Designing a minibinder against a Calidithermus DUF4177 protein

A proline sits in a loop of the target, just past the end of a strand and near one face of a helix. These features form the site on a DUF4177 domain-containing protein from Calidithermus, and its partner here is a 94-residue minibinder. Every structure is predicted, and every verdict on binding is computed from those structures rather than measured.

Target sequence: MNYEYKAIQLPRDIEVNARNRDTAAADLLSRVLDAEARQGWEFYRIDTVNTVEPPGCFGALGGAQATYRPLNVVIFRKPRGEG

Starting binder: SIYREIAREVLRVLGLTLEDFTVEDMRELIREYREAREDGESMFPLEANGKTIYFFFIPKNKVQITVGLKAVILKEEIFREVMEALLELVKEAQ

Predicted structure:
């Protein structure tokens, strides 16, 4: 099977409130999956990429270390129109 | 205005043009934003010209606007002005 792939960058952090604290991440992901499904894309996988933020100029002088922060990318696929 | 310039830059970074939108798309954007904030949602999508644009509410009163792997982050107060500027720019492009 030949597939086309597409990736969507998710934010590192999302705003939560008292009403949605327990469900915000699941609801966000569900909404992204639903939006992509309306365009014919099926969910394939989530990958996590660690990004490295070097210290700022003054932080480096003070011995600060690079910060590793995860970034989630949702990958979708769609069958190519081979038929 | 400054917000018109910011709006143009947002489109450029996201790989979008004014031709990707109708006036109704911009009215839907404003409506979806208001509804998402009223309902306490963490994001909303906008579909335009076969593209899906994601608007995520992130901490410190910021909005991340995402198309695929491209993203722009704005303070929410700036984002509100940019939405109005986009509506006007799209009207002028008709």
């Amino acid at each position: 099977m030949n597939y086309e792939y597409k990736a969507i960058q998710l934010p590192r952090d999302i705003e939560v409130n008292a009403r949605n604290r327990d469900t915000a991440a699941a609801d966000l992901l569900s909404r992204v999956l639903d939006a992509e499904a309306r365009q014919g894309w099926e969910f394939y996988r989530i990958d996590t990429v660690n990004t490295v933020e070097p210290p700022g100029c003054f932080g480096a002088l003070g011995g600060a270390q690079a910060t590793y922060r995860p970034l989630n990318v949702v990958i979708f696929r769609k069958p190519r129109g081979e038929g | 205005s400054i917000y018109r310039e910011i709006a143009r830059e947002v489109l450029r970074v996201l790989g979008l043009t004014l031709e990707d939108f109708t006036v109704e798309d911009m009215r839907e954007l404003i409506r979806e934003y208001r509804e998402a904030r009223e309902d306490g949602e963490s994001m909303f999508p906008l579909e335009a010209n076969g593209k899906t644009i994601y608007f995520f509410f992130i901490p410190k009163n910021k909005v991340q606007i995402t198309v695929g792997l491209k993203a722009v982050i704005l303070k929410e107060e700036i984002f509100r002005e940019v939405m109005e500027a986009l509506l006007e720019l799209v009207k002028e492009a008709q």

Each candidate makes replacements in the binder and is compared with the working design, the best so far.

1. Q: Which way does Glu41→Asp + Ser42→Tyr + Ile58→Glu shift affinity? A: Downward, by prediction. Originally, binder Glu41 forms a salt bridge with target Arg31, and Ile58 rests against target Pro11 and Asp13. The candidate has no reliable bound model, so explanations are tentative: Asp may reach less well, Tyr may crowd a small residue's space, and Glu58 may repel Asp13.

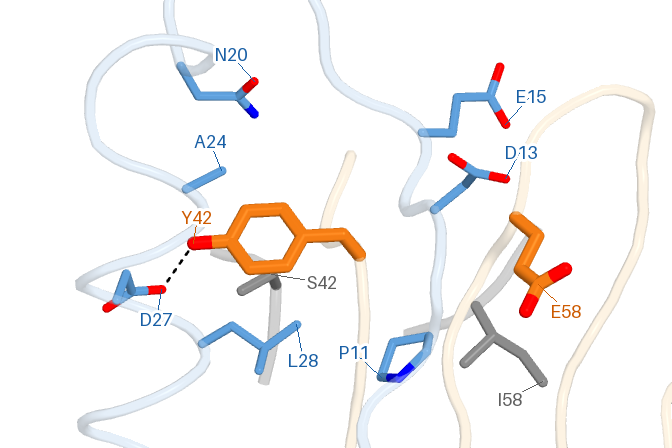
Ser42→Tyr and Ile58→Glu near target Pro11, Asp13, Glu15 and Leu28, with old side chains gray, new ones orange and target residues blue. Each close-up shows one of several predicted models, with close polar atoms joined by dashes; the description keeps to bonds found in a majority of the models.

2. Q: Does Phe57→Tyr + Gln64→Tyr + Ala71→Gly cost us any binding? A: Yes, a loss is predicted. In the starting binder, Phe57 pairs its backbone with target Glu15, Gln64 lies against target Pro11, and Ala71 grazes target Gln9. The candidate cannot be placed with confidence, which leaves the cause open.

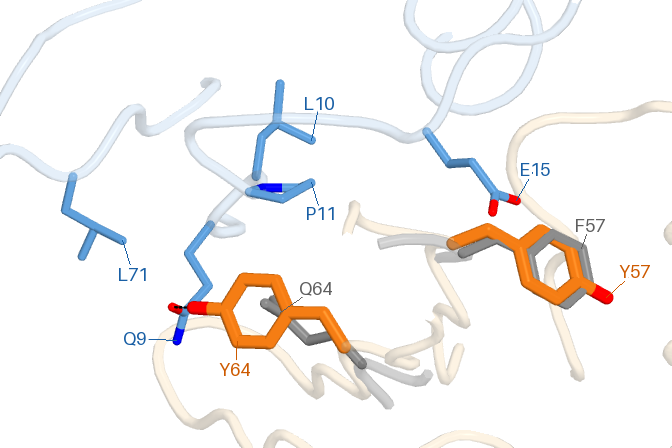
Gln64→Tyr and Phe57→Tyr with target Gln9, Pro11 and Glu15.

3. Q: Would Ile58→Lys + Gln64→Tyr compromise the binder's hold? A: Yes, the modelled hold weakens. Lys58 trades packing on target Pro11 and Asp13 for a salt bridge with Asp13. Tyr64 keeps Pro11 and hydrogen-bonds to target Gln9, but binder Thr66 stops packing there. New polar contacts, which compete with water, may not repay the lost packing.

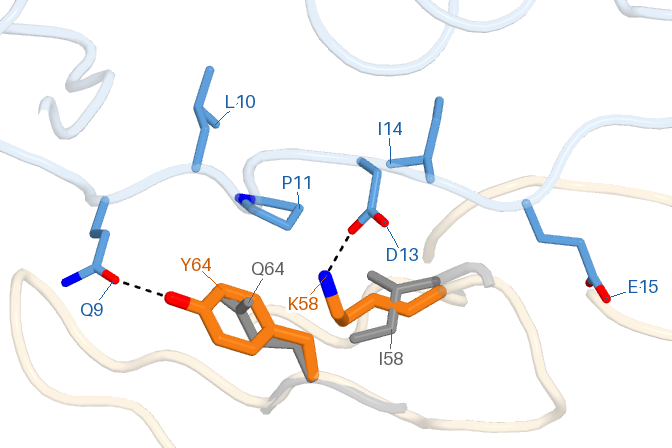
Ile58→Lys and Gln64→Tyr with target Gln9, Pro11 and Asp13.

4. Q: Would ordering Glu41→Leu + Pro45→Tyr give us a better binder? A: Yes, a better one is predicted. Leu41, in a loop, packs against target Arg31 in place of the salt bridge. Tyr45, on the first strand, meets target Ala35 as proline did. Tyrosine offers more surface and generally suits a strand better, though neither replacement is tested alone. Both enter the working design.

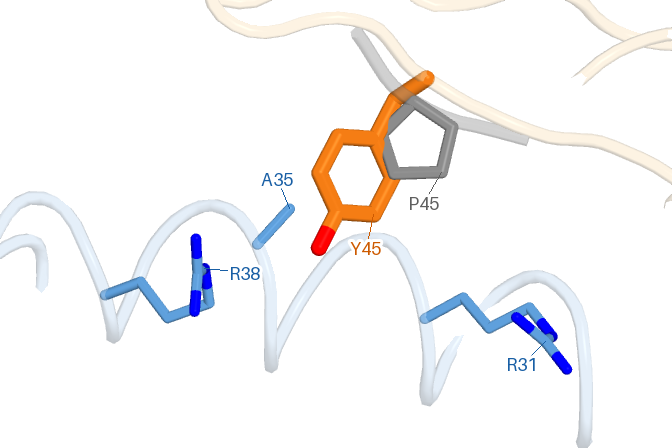
Pro45→Tyr with target Arg31, Ala35 and Arg38.

5. Q: Does Tyr54→Ile + Gly68→Ser + Leu69→Lys lose or gain affinity? A: It loses heavily in the prediction. Tyr54, on the binder's second strand, covers target Ile8, Val32 and Ala35 and hydrogen-bonds to Glu36; isoleucine only brushes the first two. In the loop, Ser68 adds a bond to the backbone of target Ala7, while Lys69 drops one to Gln9. The uncovered hydrophobic patch is a plausible cause.

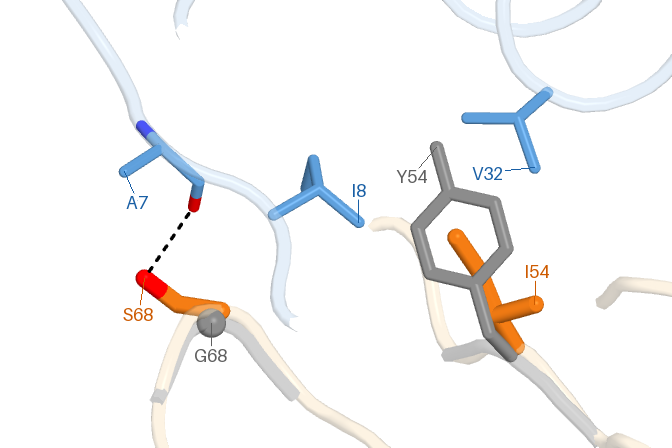
Tyr54→Ile and Gly68→Ser with target Ala7, Ile8 and Val32, the old binder laid onto the new pose.

6. Q: Is Phe57→Lys + Gln64→His a gain or a loss for binding? A: Seemingly a loss, as modelled. Lys57 keeps the backbone bond to target Glu15 and adds a salt bridge, and His64 stays on target Pro11. However, binder Arg37 loses its own bridge to Glu15, and Leu41 leaves target Arg31. The lysine may merely take over a partner already engaged.

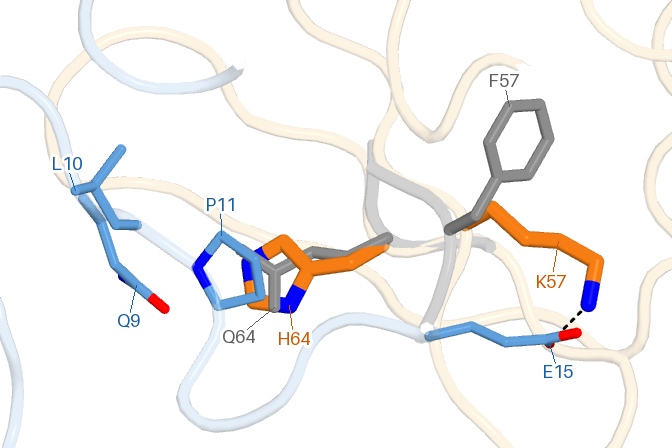
Phe57→Lys and Gln64→His with target Gln9, Pro11 and Glu15.

7. Q: In which direction does Glu47→Asp + Tyr54→Ile + Gln64→Ala move affinity? A: Steeply downward, the prediction says, with no trustworthy pose. All three side chains shrink, putting at risk Glu47's links to target Arg38 and Gln39, Tyr54's hydrophobic patch and Gln64's contact with target Pro11. Ile54 is shared with candidate 5, which makes it a suspect.

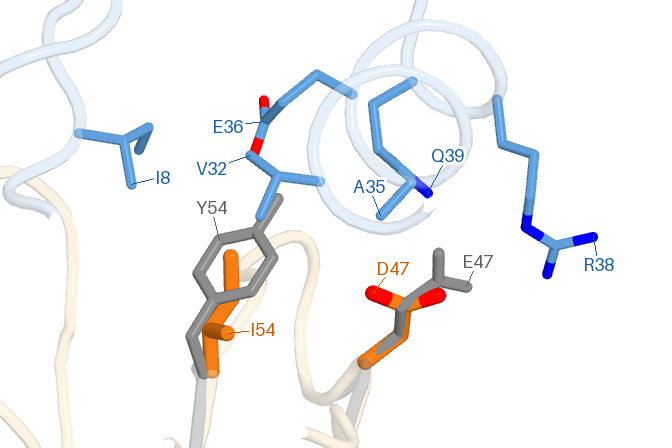
Tyr54→Ile and Glu47→Asp with target Ile8, Val32, Glu36 and Arg38, the variant laid onto the earlier design's pose.

8. Q: Is there a binding cost to Ile58→Met + Pro59→Arg? A: No, a gain is computed. Met58 preserves packing on target Pro11 and Asp13, unlike the earlier lysine. Arg59 gives up proline's contact with target Ile14 but makes a backbone hydrogen bond to Asp13. Proline lacks an amide hydrogen, so replacing it may help this strand pair with the target loop. Binder Ser42 and Gln64 also gain bonds to the target backbone. We keep both replacements.

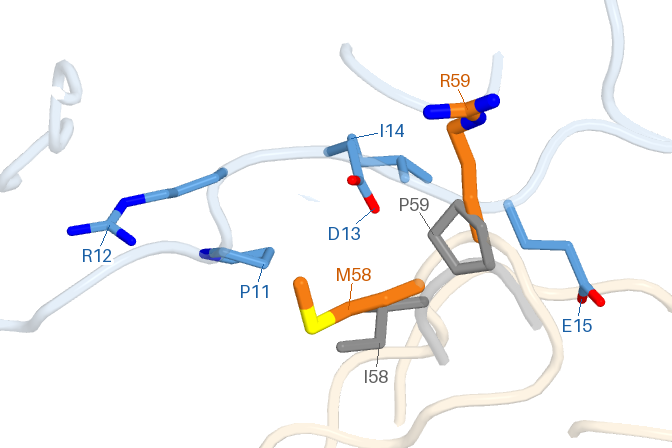
Ile58→Met and Pro59→Arg with target Pro11, Asp13 and Ile14.

9. Q: Is Leu41→Ala + Gln64→Glu + Thr66→Ile likely to loosen the hold? A: Yes, severely, by prediction. Ala41 hardly reaches target Arg31. On the third strand, Glu64 loses glutamine's bond to the backbone of target Gln9, as might be expected when an amide donor becomes a carboxylate. Ile66 extends threonine's packing from Gln9 to target Leu10 and Pro11, but hydrogen bonds from binder Gly40, Ser42 and Tyr45 disappear.

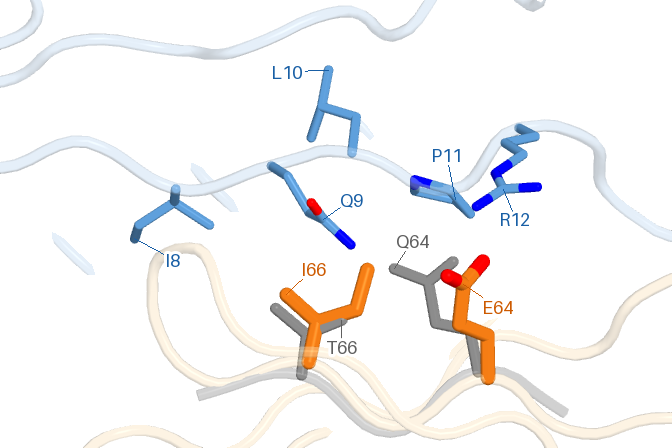
Gln64→Glu and Thr66→Ile with target Gln9, Leu10 and Pro11.

10. Q: Would Ile6→Thr + Leu41→Glu be a better binder to order? A: Yes, according to the model, and both are carried forward. Position 6, in the first helix, has no lasting target contact either way. Glu41 restores the salt bridge with target Arg31, and binder Met43 gains a backbone bond there, although Glu38 and Ser42 each lose a bond. This reversal suggests, without proving, that Tyr45 drove candidate 4's gain.

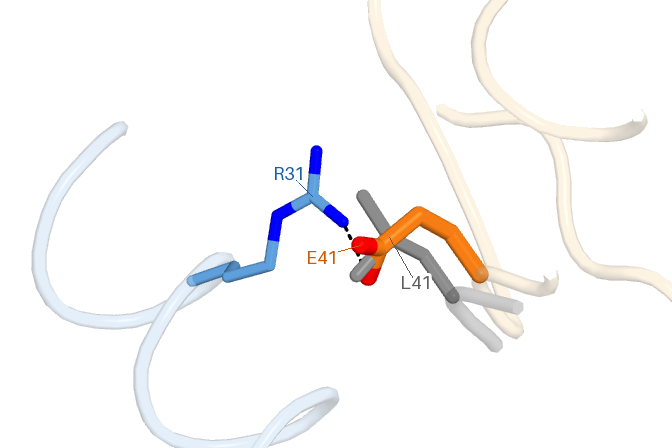
Leu41→Glu with target Arg31.

11. Q: Does Met43→Gly + Tyr54→Phe gain or lose affinity? A: It is predicted to lose a great deal. Gly43 retains the backbone bond to target Arg31 but has no side chain to pack on Leu28 and Arg31. Phe54 still covers the hydrophobic patch, yet lacks the hydroxyl that bonds to target Glu36. Either loss could matter, and glycine may also loosen the first strand.

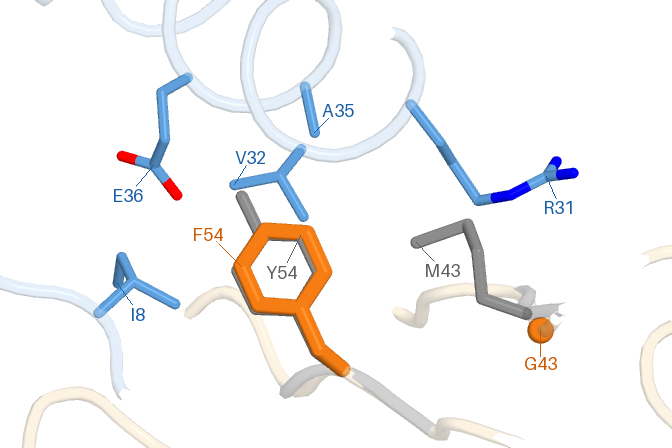
Tyr54→Phe and Met43→Gly with target Ile8, Arg31, Val32 and Glu36, the old binder laid onto the new pose.

12. Q: Should we count Tyr54→Ile + Phe57→Leu as a gain or a loss? A: A large predicted loss, and no dependable complex emerges. Phe57 bonds to target Glu15 through its backbone, which leucine could also do in principle. Isoleucine cannot reproduce Tyr54's ring against target Ile8 and Val32 or its bond to Glu36. Ile54 has now fared badly with three different sets of companions.

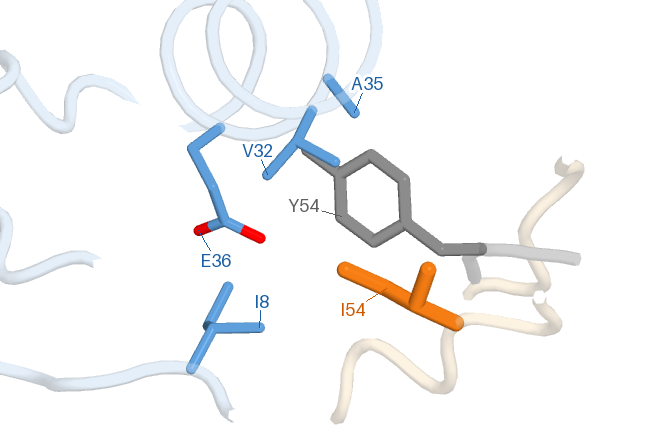
Tyr54→Ile with target Ile8, Val32, Ala35 and Glu36.

13. Q: Where does Thr66→Ser + Gly68→Asp + Leu69→Met send affinity? A: Upward, in the computation. Ser66 sheds packing on target Gln9 but keeps the bond to its backbone. Asp68 exchanges glycine's backbone bond with Gln9 for a salt bridge with target Lys6, and Met69 now pairs backbones with target Ala7. The loop seems better matched to the target's strand, despite binder Glu41 nearing the like-charged target Asp27. All three join the working design.

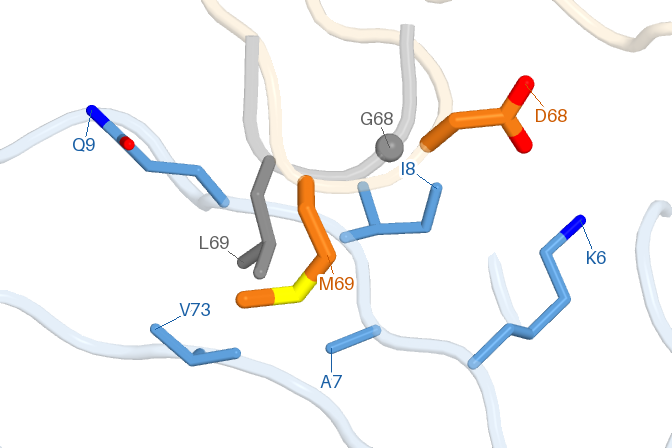
Leu69→Met and Gly68→Asp with target Lys6, Ala7 and Gln9.

14. Q: Does Thr52→Val + Arg80→Lys cost anything in binding? A: No, predicted binding holds about level. Val52, on the second strand, packs against target Gln39, which threonine only skims. Position 80, in the third helix, makes no steady contact before or after. The extra packing brings no evident benefit, and the working design stays as it is.

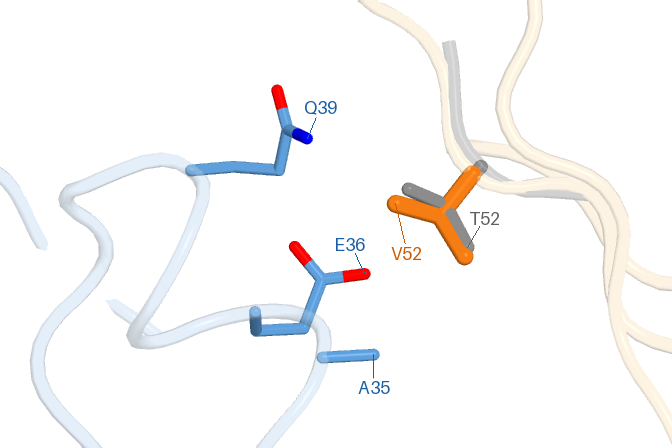
Thr52→Val with target Ala35, Glu36 and Gln39.

15. Q: Would Gly40→Ala + Tyr54→Met + Phe56→Asn undermine the hold? A: Yes, drastically, by prediction; the binder finds no convincing position. Gly40 had bonded through its backbone to target Asn20, and Phe56 had covered target Pro11, Leu28 and Val32 beside Tyr54. Removing both rings, and putting polar asparagine against nonpolar residues, probably dismantles the center of the interface.

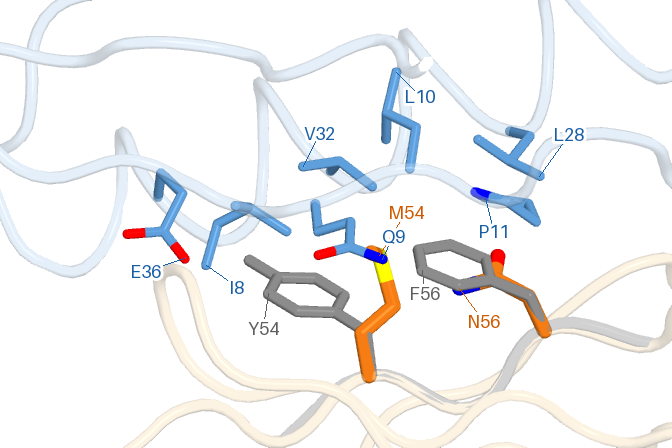
Tyr54→Met and Phe56→Asn with target Ile8, Pro11, Leu28 and Val32, the variant laid onto the earlier design's pose.

16. Q: If we order Thr52→Val + Lys70→Pro, do we get a better binder? A: Yes, the prediction improves, and we adopt both. Val52 again meets target Gln39. Lys70 had no stable contact, and Pro70 only grazes target Gln9. Nearby, binder Asp68 gains packing on target Lys6 and a bond to Ala7's backbone, while Met69 loses packing on Ala7. Since Val52 brought no gain in candidate 14, proline is the likelier contributor, perhaps by stiffening the loop.

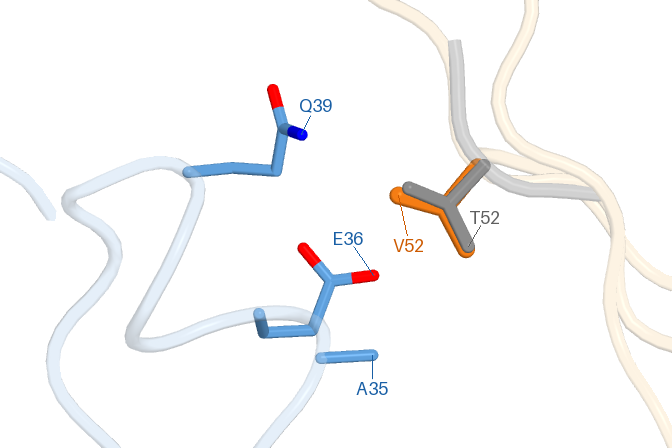
Thr52→Val beside target Gln39, with Ala35 and Glu36.

17. Q: Is affinity lost or gained with Phe56→Met + Val67→Phe? A: Much is lost, as computed. Met56 keeps target Pro11 and Leu28 but no longer reaches Val32. Phe67 loses even valine's faint touch on target Ala7 and Ile8, and binder Asp68 and Met69 lose their bonds to Ala7's backbone. Thinner central packing and a disturbed loop could both contribute.

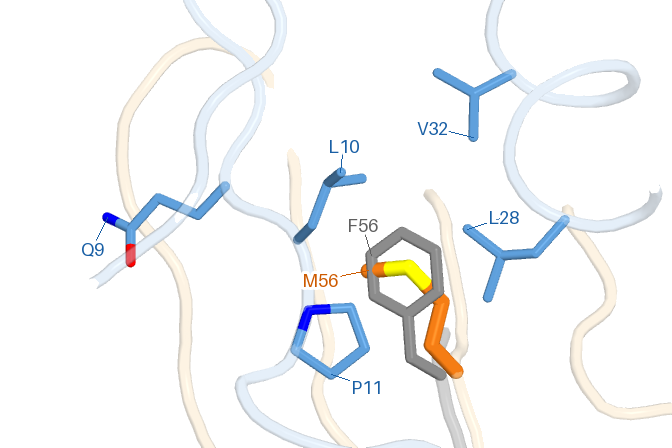
Phe56→Met with target Pro11, Leu28 and Val32.

18. Q: Is Phe56→Trp + Asp68→Glu a gain or a loss? A: Seemingly a large loss, in the model. Trp56 keeps phenylalanine's partners and adds target Leu10, while Glu68 stays on target Lys6 but loses the bond to Ala7. Binder Tyr54 leaves target Ala35, and Ser66 and Met69 lose bonds to target Gln9. The bulkier ring or longer acid may push its neighbors out of place.

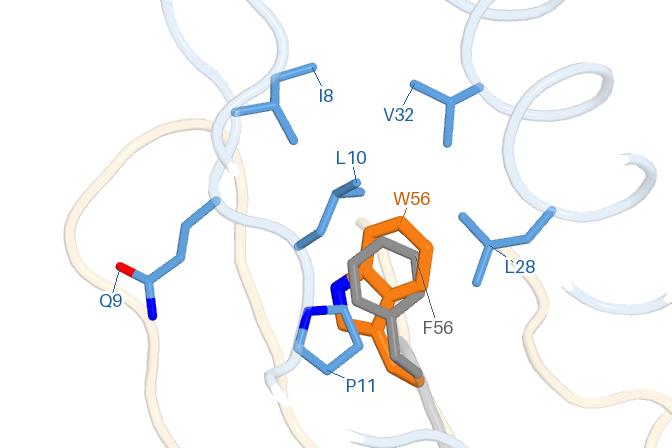
Phe56→Trp with target Leu10, Pro11, Leu28 and Val32.

The best design overall is candidate 16, which has a confidently modelled interface and is predicted to bind far better than the start. It carries Ile6→Thr + Pro45→Tyr + Thr52→Val + Ile58→Met + Pro59→Arg + Thr66→Ser + Gly68→Asp + Leu69→Met + Lys70→Pro.

Final binder: SIYRETAREVLRVLGLTLEDFTVEDMRELIREYREAREDGESMFYLEANGKVIYFFFMRKNKVQISVDMPAVILKEEIFREVMEALLELVKEAQ

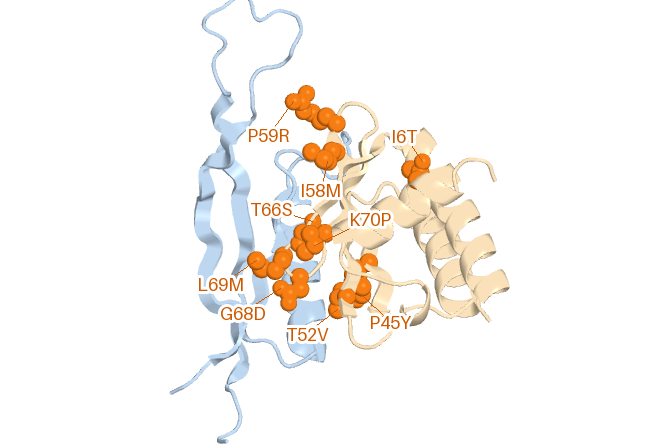
The whole final complex, with the target pale blue, the binder pale orange and side chains that differ from the start as orange spheres.

What does this target want from a binder? The predictions favor a hydrophobic center, with binder Tyr54 covering target Ile8, Val32 and Ala35 while bonding to Glu36, and Phe56 fitted against Pro11, Leu28 and Val32. Every candidate that alters either ring fares far worse, though always alongside other replacements. Along the target helix, the favored binder has nonpolar Met43 on Leu28, aromatic Tyr45 on Ala35, and glutamates at 41 and 47 facing Arg31 and Arg38.

At the edges, the predictions favor hydrogen bonds involving the backbone: binder Phe57 and Arg59 with target Glu15 and Asp13, and binder Gln64, Ser66, Asp68 and Met69 with target Ala7 and Gln9, with proline at 70 possibly steadying that loop. Binder position 58 appears to need a nonpolar side chain against target Pro11. They discourage resizing the central rings, replacing Gln64, putting charge at 57 or 58, and adding contacts that displace existing ones.